# A nanobody against the helices of filamentous hemagglutinin

A tryptophan sits near the end of a helix in bacterial filamentous hemagglutinin, just beyond a stretch of glycines and alanine that leaves the helix surface unusually bare. This is the site where our 117-residue nanobody is modelled to bind.

Target sequence: MSINNARTIEGLREMIVTKASETTLADSQYDYGHVNGWLGALYWANEIDRTVMEELKNEAKAAFEQAVAALNK

Starting nanobody: EVQLVESGGGLVQPGGSLTLSCAASGFTSSGNDMAWYRQAPGKKRELVAFIDRRGRPLYMDSVKGRFTISRDNAKNSVYLQMNSLRAEDTAVYYCAAMINEDNEYSWGQGTLVTVSS

Predicted structure:
């Protein structure tokens, strides 16, 4: 009964930050794909709706892009 | 097109084990993210476990430590080892594959697991 549960979304945002901070240039696309796939799986279980899933996918994309940019400098 | 065939369901005693298998066809050479879902009578479908293309798993808390998802990319197959089964694990189990970046899934027909004394 807890679609878009705030604790769930907070945990997903923490996962995004953690996975992006741990990524490497070699693994960055796979690590983003892992996060993206988990969000999709939660969406199909009605844990998050499409709007929230898309917001978190965009946050993850931005976080990984920032991490890659930092690794290249 | 992706087709999914589950097998391995059945009747098992509480505390017992089962291995579910899902054979997929129509994949590209790069594979797909895969997941197991379940639906008990009168309940919504829930996620059980997820495995990405590199074989990295994630689990819902209700099954963590009892279930193990794995895959064999050469055979386009995914497995669910279920240990320490409980009555609340009784459900139809569905294999699912993410078929594109829009998070669209292909679904199997399901295999029934009944945990009962």
């Amino acid at each position: 009964m807890s679609i878009n549960n705030a604790r769930t979304i907070e945990g997903l945002r923490e996962m995004i930050v953690t996975k992006a901070s741990e990524t490497t240039l070699a693994d960055s696309q796979y690590d983003y794909g892992h996060v993206n796939g988990w969000l999709g799986a939660l969406y199909w279980a009605n844990e998050i709706d499409r709007t929230v899933m898309e917001e978190l996918k965009n946050e993850a994309k931005a976080a990984f892009e920032q991490a890659v940019a930092a690794l290249n400098k | 097109e992706v087709q999914l065939v589950e097998s391995g369901g059945g009747l098992v005693q509480p505390g017992g084990s089962l291995t579910l298998s899902c054979a997929a066809s129509g994949f590209t050479s790069s594979g797909n993210d895969m997941a197991w879902y379940r639906q008990a009578p009168g309940k919504k479908r829930e996620l059980v476990a997820f495995i990405d293309r590199r074989g990295r798993p994630l689990y819902m808390d209700s099954v963590k430590g009892r279930f193990t998802i794995s895959r064999d990319n050469a055979k386009n197959s995914v497995y669910l080892q279920m240990n320490s089964l409980r009555a609340e694990d009784t459900a139809v189990y569905y294999c699912a594959a993410m078929i594109n970046e829009d998070n669209e899934y292909s679904w199997g027909q399901g295999t029934l697991v009944t945990v009962s004394s």

Every structure and binding effect here comes from computation rather than measurement. Residues are numbered sequentially along each chain, not by an antibody scheme.

The nanobody's CDR2 loop covers the target from D27 to W38, while its framework and CDR3 surround that tryptophan, target W44. A script chooses the mutations and applies them to the best design so far, which I call the template.

## Aromatic rings along the helix

The first design, Y105F, removes the hydroxyl from a CDR3 tyrosine that rests against target W44. My read of the prediction: probably a large loss in affinity. The variant has no reliable placement on the target. The tyrosine shows no hydrogen bond across the interface, so its contacts don't explain the drop.

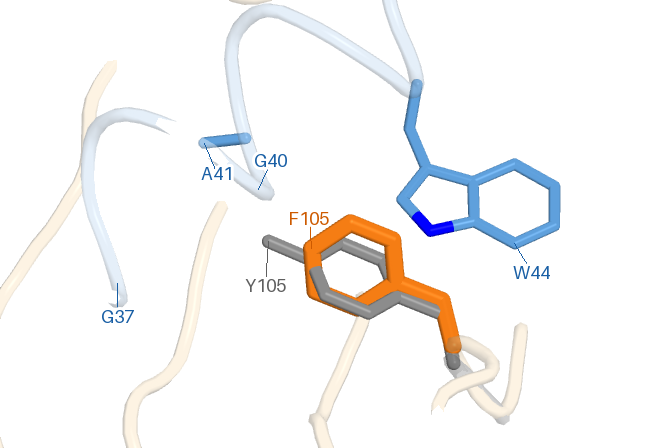
Y105F laid onto the template's pose, with the old side chain gray, the new one orange, and target G37, G40, A41 and W44 blue. Dashes in these pictures mark polar contacts in a single prediction; the description keeps to bonds found in a majority of the models.

F50V shrinks a CDR2 phenylalanine that lies over target G37 and W38. Once valine takes its place, binding is expected to fall far below the template's. No convincing complex emerges. Glycine has no side chain, so a broad ring can lie close against the helix there, and valine is probably too short to do the same.

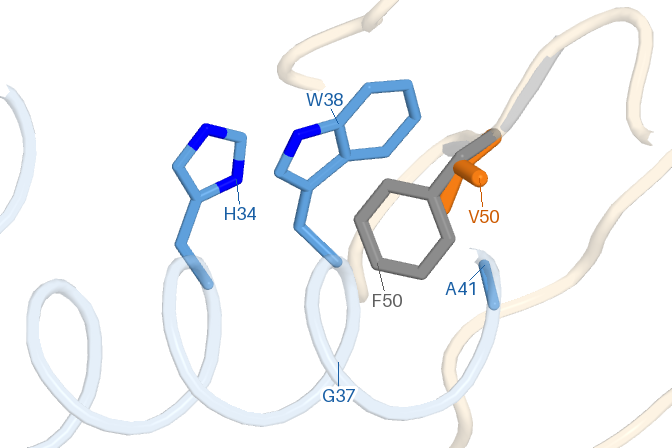
F50V overlaid on the template's pose, beside target H34, G37, W38 and A41.

D52G/L58P changes two CDR2 residues: D52 hydrogen-bonds to target H34, and L58 touches target H34 and W38. The variant behaves as a severely compromised binder in the prediction, and its position is uncertain. Glycine removes a hydrogen-bonding group and proline may distort the backbone, but their effects can't be separated here.

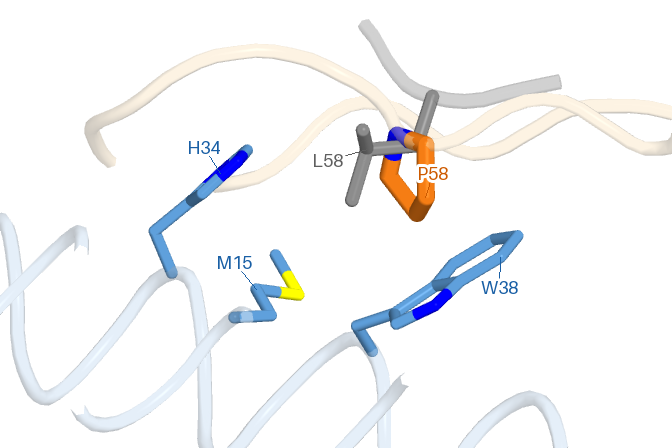
L58P placed on the template's pose, near target M15, H34 and W38.

F50G removes the whole side chain that covers target G37 and W38. As a result, much of the predicted affinity is lost. The nanobody finds no settled orientation, plausibly because glycine leaves a gap over the helix and loosens CDR2.

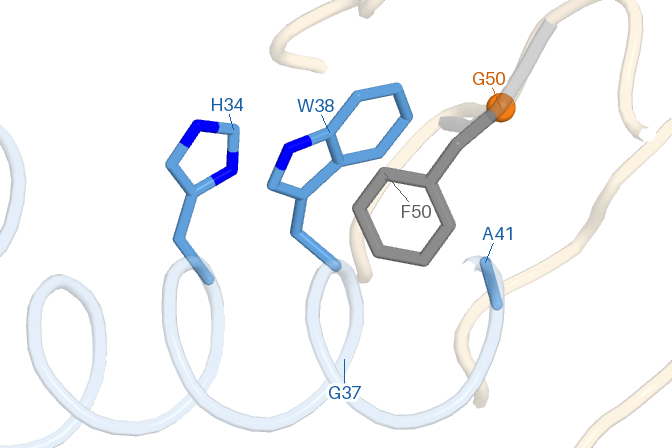
F50G superimposed on the template's pose, facing target H34, G37, W38 and A41.

F50M/Y59R puts methionine in place of that same ring, and arginine in place of a CDR2 tyrosine that grazes target W38. With this pair, the modelled complex seems far more loosely bound. There are no trustworthy new contacts to inspect. A flexible methionine may be a poor substitute for a flat ring, though the arginine could also contribute.

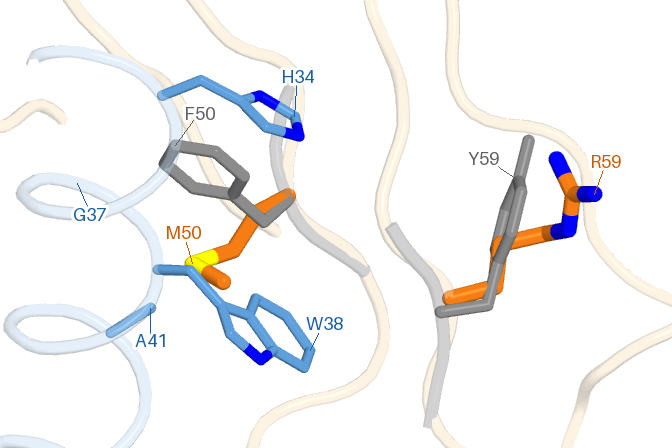
F50M/Y59R laid onto the template's pose, with target H34, G37, W38 and A41.

## Around target H34 and K57

L58D/N103D introduces two acids. In the template, L58 leans on target H34 and W38, while N103 in CDR3 touches target G40 and hydrogen-bonds to target K57. With both applied, predicted binding is roughly maintained, and the template stays.

Binder D58 now hydrogen-bonds to target H34 and still meets W38. Binder D103 forms a salt bridge with target K57 and a backbone hydrogen bond to W44. The binder's F50 and R56 also gain packing against target H34 and Y30, respectively. These gains may only repay the cost of pulling two charges out of water.

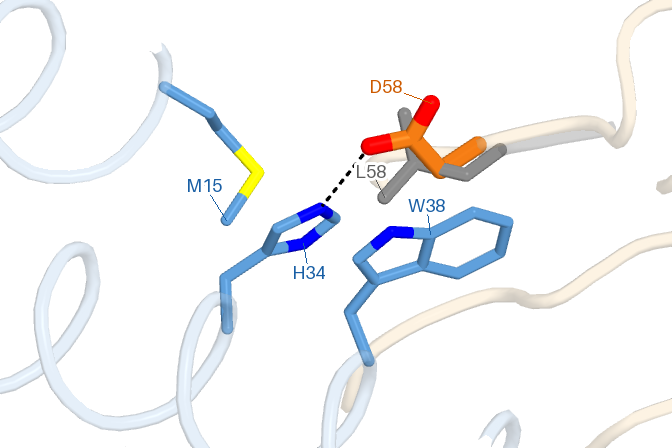
L58D beside target M15, H34 and W38.

D33T/L58H alters a CDR1 aspartate that skims target G33 and G37, along with the leucine beside target H34 and W38. Here's my read: a steep loss in predicted affinity. The binding geometry is unresolved. Histidine might fit awkwardly against two target rings, but the threonine could equally be responsible.

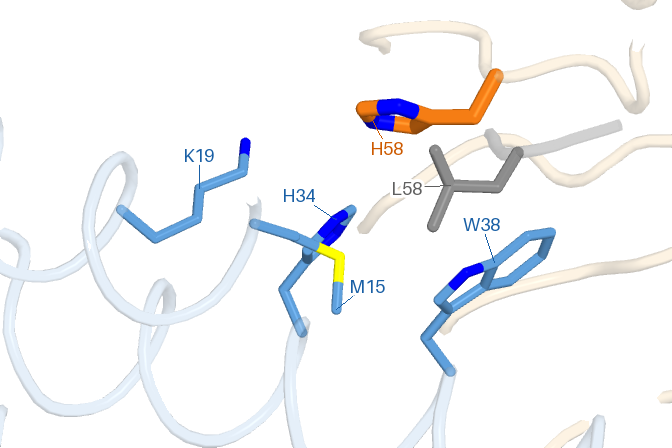
L58H among target M15, K19, H34 and W38.

D52A removes the carboxylate that hydrogen-bonds to target H34. Once this mutation is made, binding is expected to decrease sharply, and no dependable arrangement remains. Because the change comes alone, it suggests that this polar contact matters, and that losing it could have been enough to sink D52G/L58P.

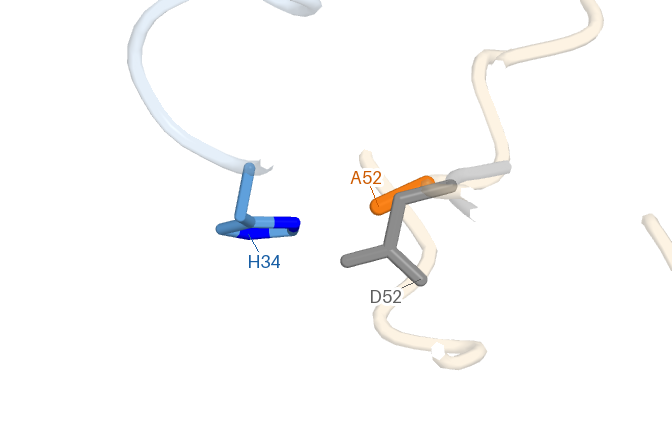
D52A overlaid on the template's pose, next to target H34.

## From target G37 to W44

F50V/Y105L replaces the ring over target G37 and W38 and the ring against target W44 with branched aliphatic side chains. The variant is predicted to behave as a much poorer binder, with no clear docking position. F50V already does this alone, so we learn little about the leucine.

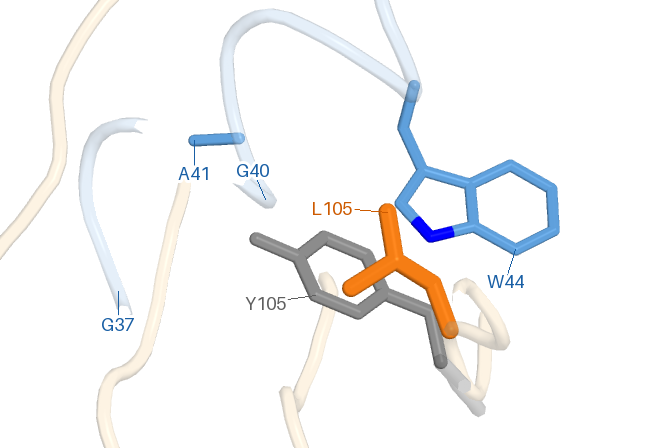
Y105L placed on the template's pose, with target G37, G40, A41 and W44.

N32Y/Y105Q changes a CDR1 asparagine that has no lasting target contact, plus the tyrosine on target W44. As a result, predicted affinity is gained, and this design becomes the template.

Binder Q105 still rests on target W44, Y32 makes no consistent contact, and binder D102 gains a salt bridge with target R50. A shift in the loops may be what helps, though neither mutation can take the credit alone.

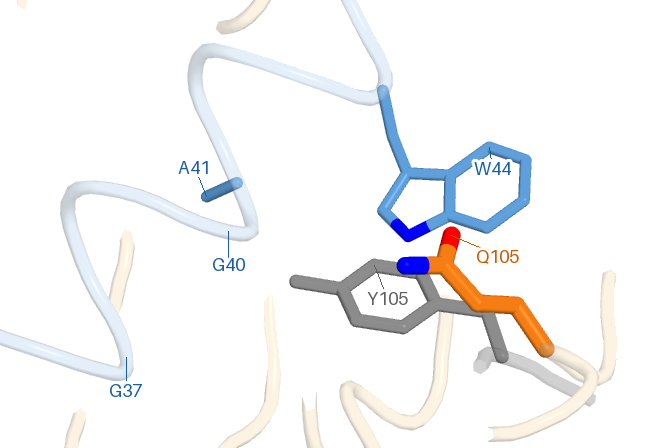
Y105Q against target G37, G40, A41 and W44.

## CDR2 and the charged flanks

F50N/Y59M makes the residue over target G37 and W38 polar and replaces the tyrosine at the edge of target W38. With these changes, the computed complex seems much looser than the new template, and its geometry is unreliable. Asparagine probably suits this nonpolar patch poorly, although the methionine's share is unknown.

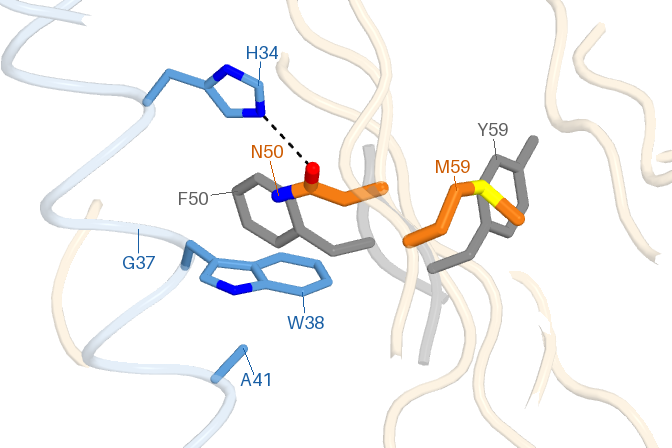
F50N/Y59M near target H34, G37, W38 and A41.

R54N/Y59N replaces a CDR2 arginine that forms a salt bridge with target D27 and lies against Y30, as well as the tyrosine that brushes target W38. With the pair applied, predicted binding is greatly reduced.

Binder N54 keeps the contact with target Y30 but loses the salt bridge, and N59 still just brushes target W38. Binder R56 gains packing on target Y30, and binder D102 no longer sits near the like charge of target E54. The missing salt bridge is the likeliest cause, but every design that changes binder Y59 also fares badly.

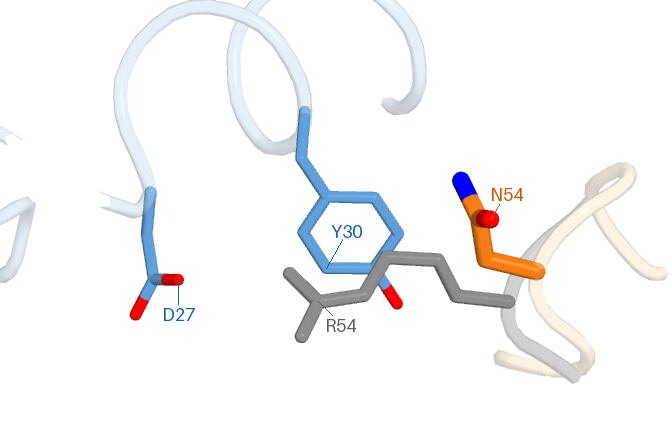
R54N with target D27 and Y30.

F50M/E101N swaps the ring over target G37 and W38 together with a CDR3 glutamate that touches target M53 and pairs with the charge of K57. My read of the model: probably a major loss in affinity. No well-defined complex forms. Losing the salt bridge may hurt, and the result also fits every other replacement of binder F50.

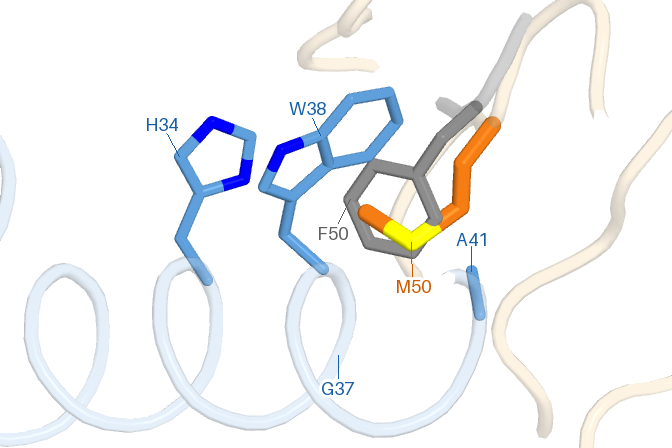
F50M facing target H34, G37, W38 and A41.

## The two tryptophans and the glycine patch

L58E/Q105F puts glutamate in place of the leucine on target H34 and W38, and phenylalanine in place of the glutamine on target W44. Once both are in, binding is expected to increase, and they join the template.

Binder E58 keeps the leucine's partners, reaches target M15 and hydrogen-bonds to H34. Binder F105 lies against target W44, while binder R56 ends up near the like charge of target K19. Glutamate may offer aspartate's hydrogen bond with more length for packing, but its effect isn't isolated. Notice that F105 fared very badly in the starting design. The mutations around it apparently matter, in a way the contacts don't explain.

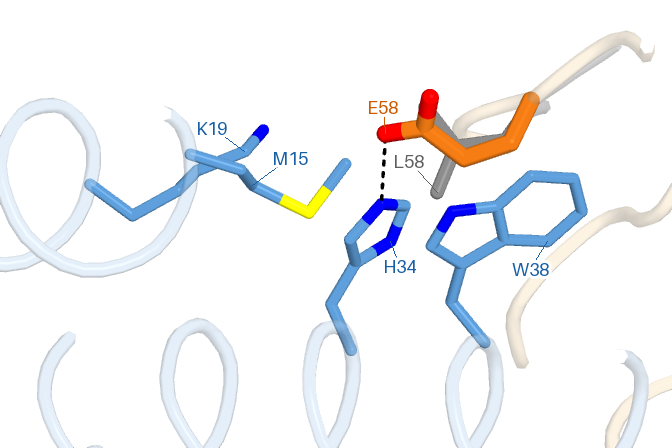
L58E among target M15, K19, H34 and W38.

M98Q/F105L changes a CDR3 methionine that now only skims target G37 and G40, and the ring on target W44. With these mutations, the modelled complex seems about as tightly bound, so neither is kept. Binder Q98 lightly touches target G37, G40 and A41, and L105 still meets target W44. Similar contacts probably account for the similar result.

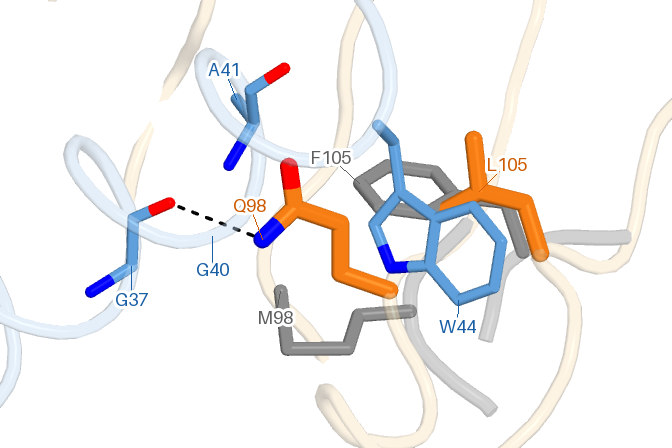
M98Q/F105L beside target G37, G40, A41 and W44.

D33P puts proline in CDR1, where the aspartate makes only glancing contact with target G33 and G37. With D33P applied, predicted binding is enhanced, and the mutation is carried forward.

Binder P33 settles against target G37. The binder's Y37, R53 and M98 gain packing on target A41, Y30 and N36, respectively, while its R56 loses packing on target H34 and its M60 on target L42. A compact, uncharged ring likely suits the bare helix better than a carboxylate, and it may stiffen the loop too.

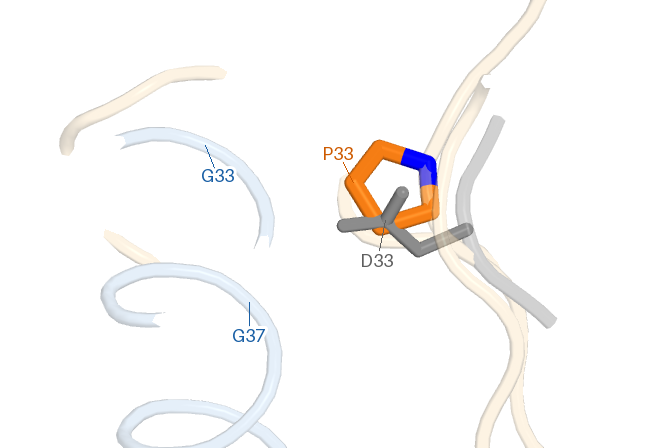
D33P opposite target G33 and G37.

## The whole interface

That last design is the best overall, and it is predicted to bind far better than the start, with a confidently modelled interface. It carries N32Y/D33P/L58E/Y105F, having reached F105 by way of glutamine.

Final nanobody: EVQLVESGGGLVQPGGSLTLSCAASGFTSSGYPMAWYRQAPGKKRELVAFIDRRGRPEYMDSVKGRFTISRDNAKNSVYLQMNSLRAEDTAVYYCAAMINEDNEFSWGQGTLVTVSS

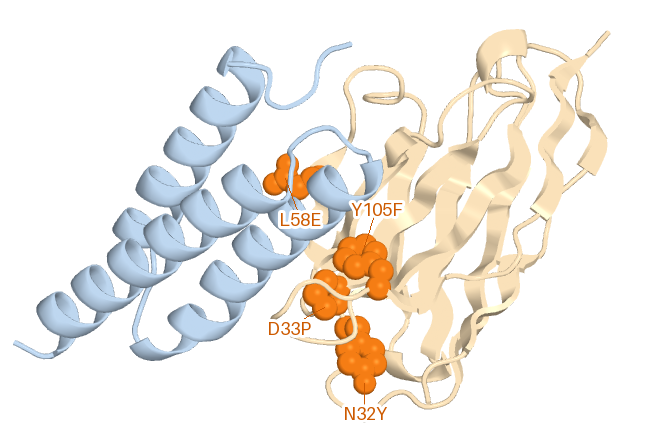
The final complex, with the target pale blue, the binder pale orange, and side chains that differ from the start as orange spheres.

The predictions favor close, nonpolar cover for the target's glycine patch. Keep phenylalanine at binder position 50, over target H34, G37 and W38, and prefer proline to aspartate at position 33. Avoid small residues at 50; methionine and asparagine also fare badly there, though only tested in pairs.

Around target H34, they favor hydrogen-bonding acids: the binder's D52 and, on evidence from a paired change, E58. Designs with proline or histidine at 58 do poorly. It also looks prudent to keep binder R54 opposite target D27, and to leave binder Y59 and E101 alone, although none of these was changed singly.

Target W44 is held by the binder's framework residues Y37, R45 and W107, along with N103 and F105 in CDR3. Position 105 accepts glutamine, phenylalanine or leucine in certain combinations. The predictions favor a side chain there that lies against the tryptophan, chosen together with the rest of the design.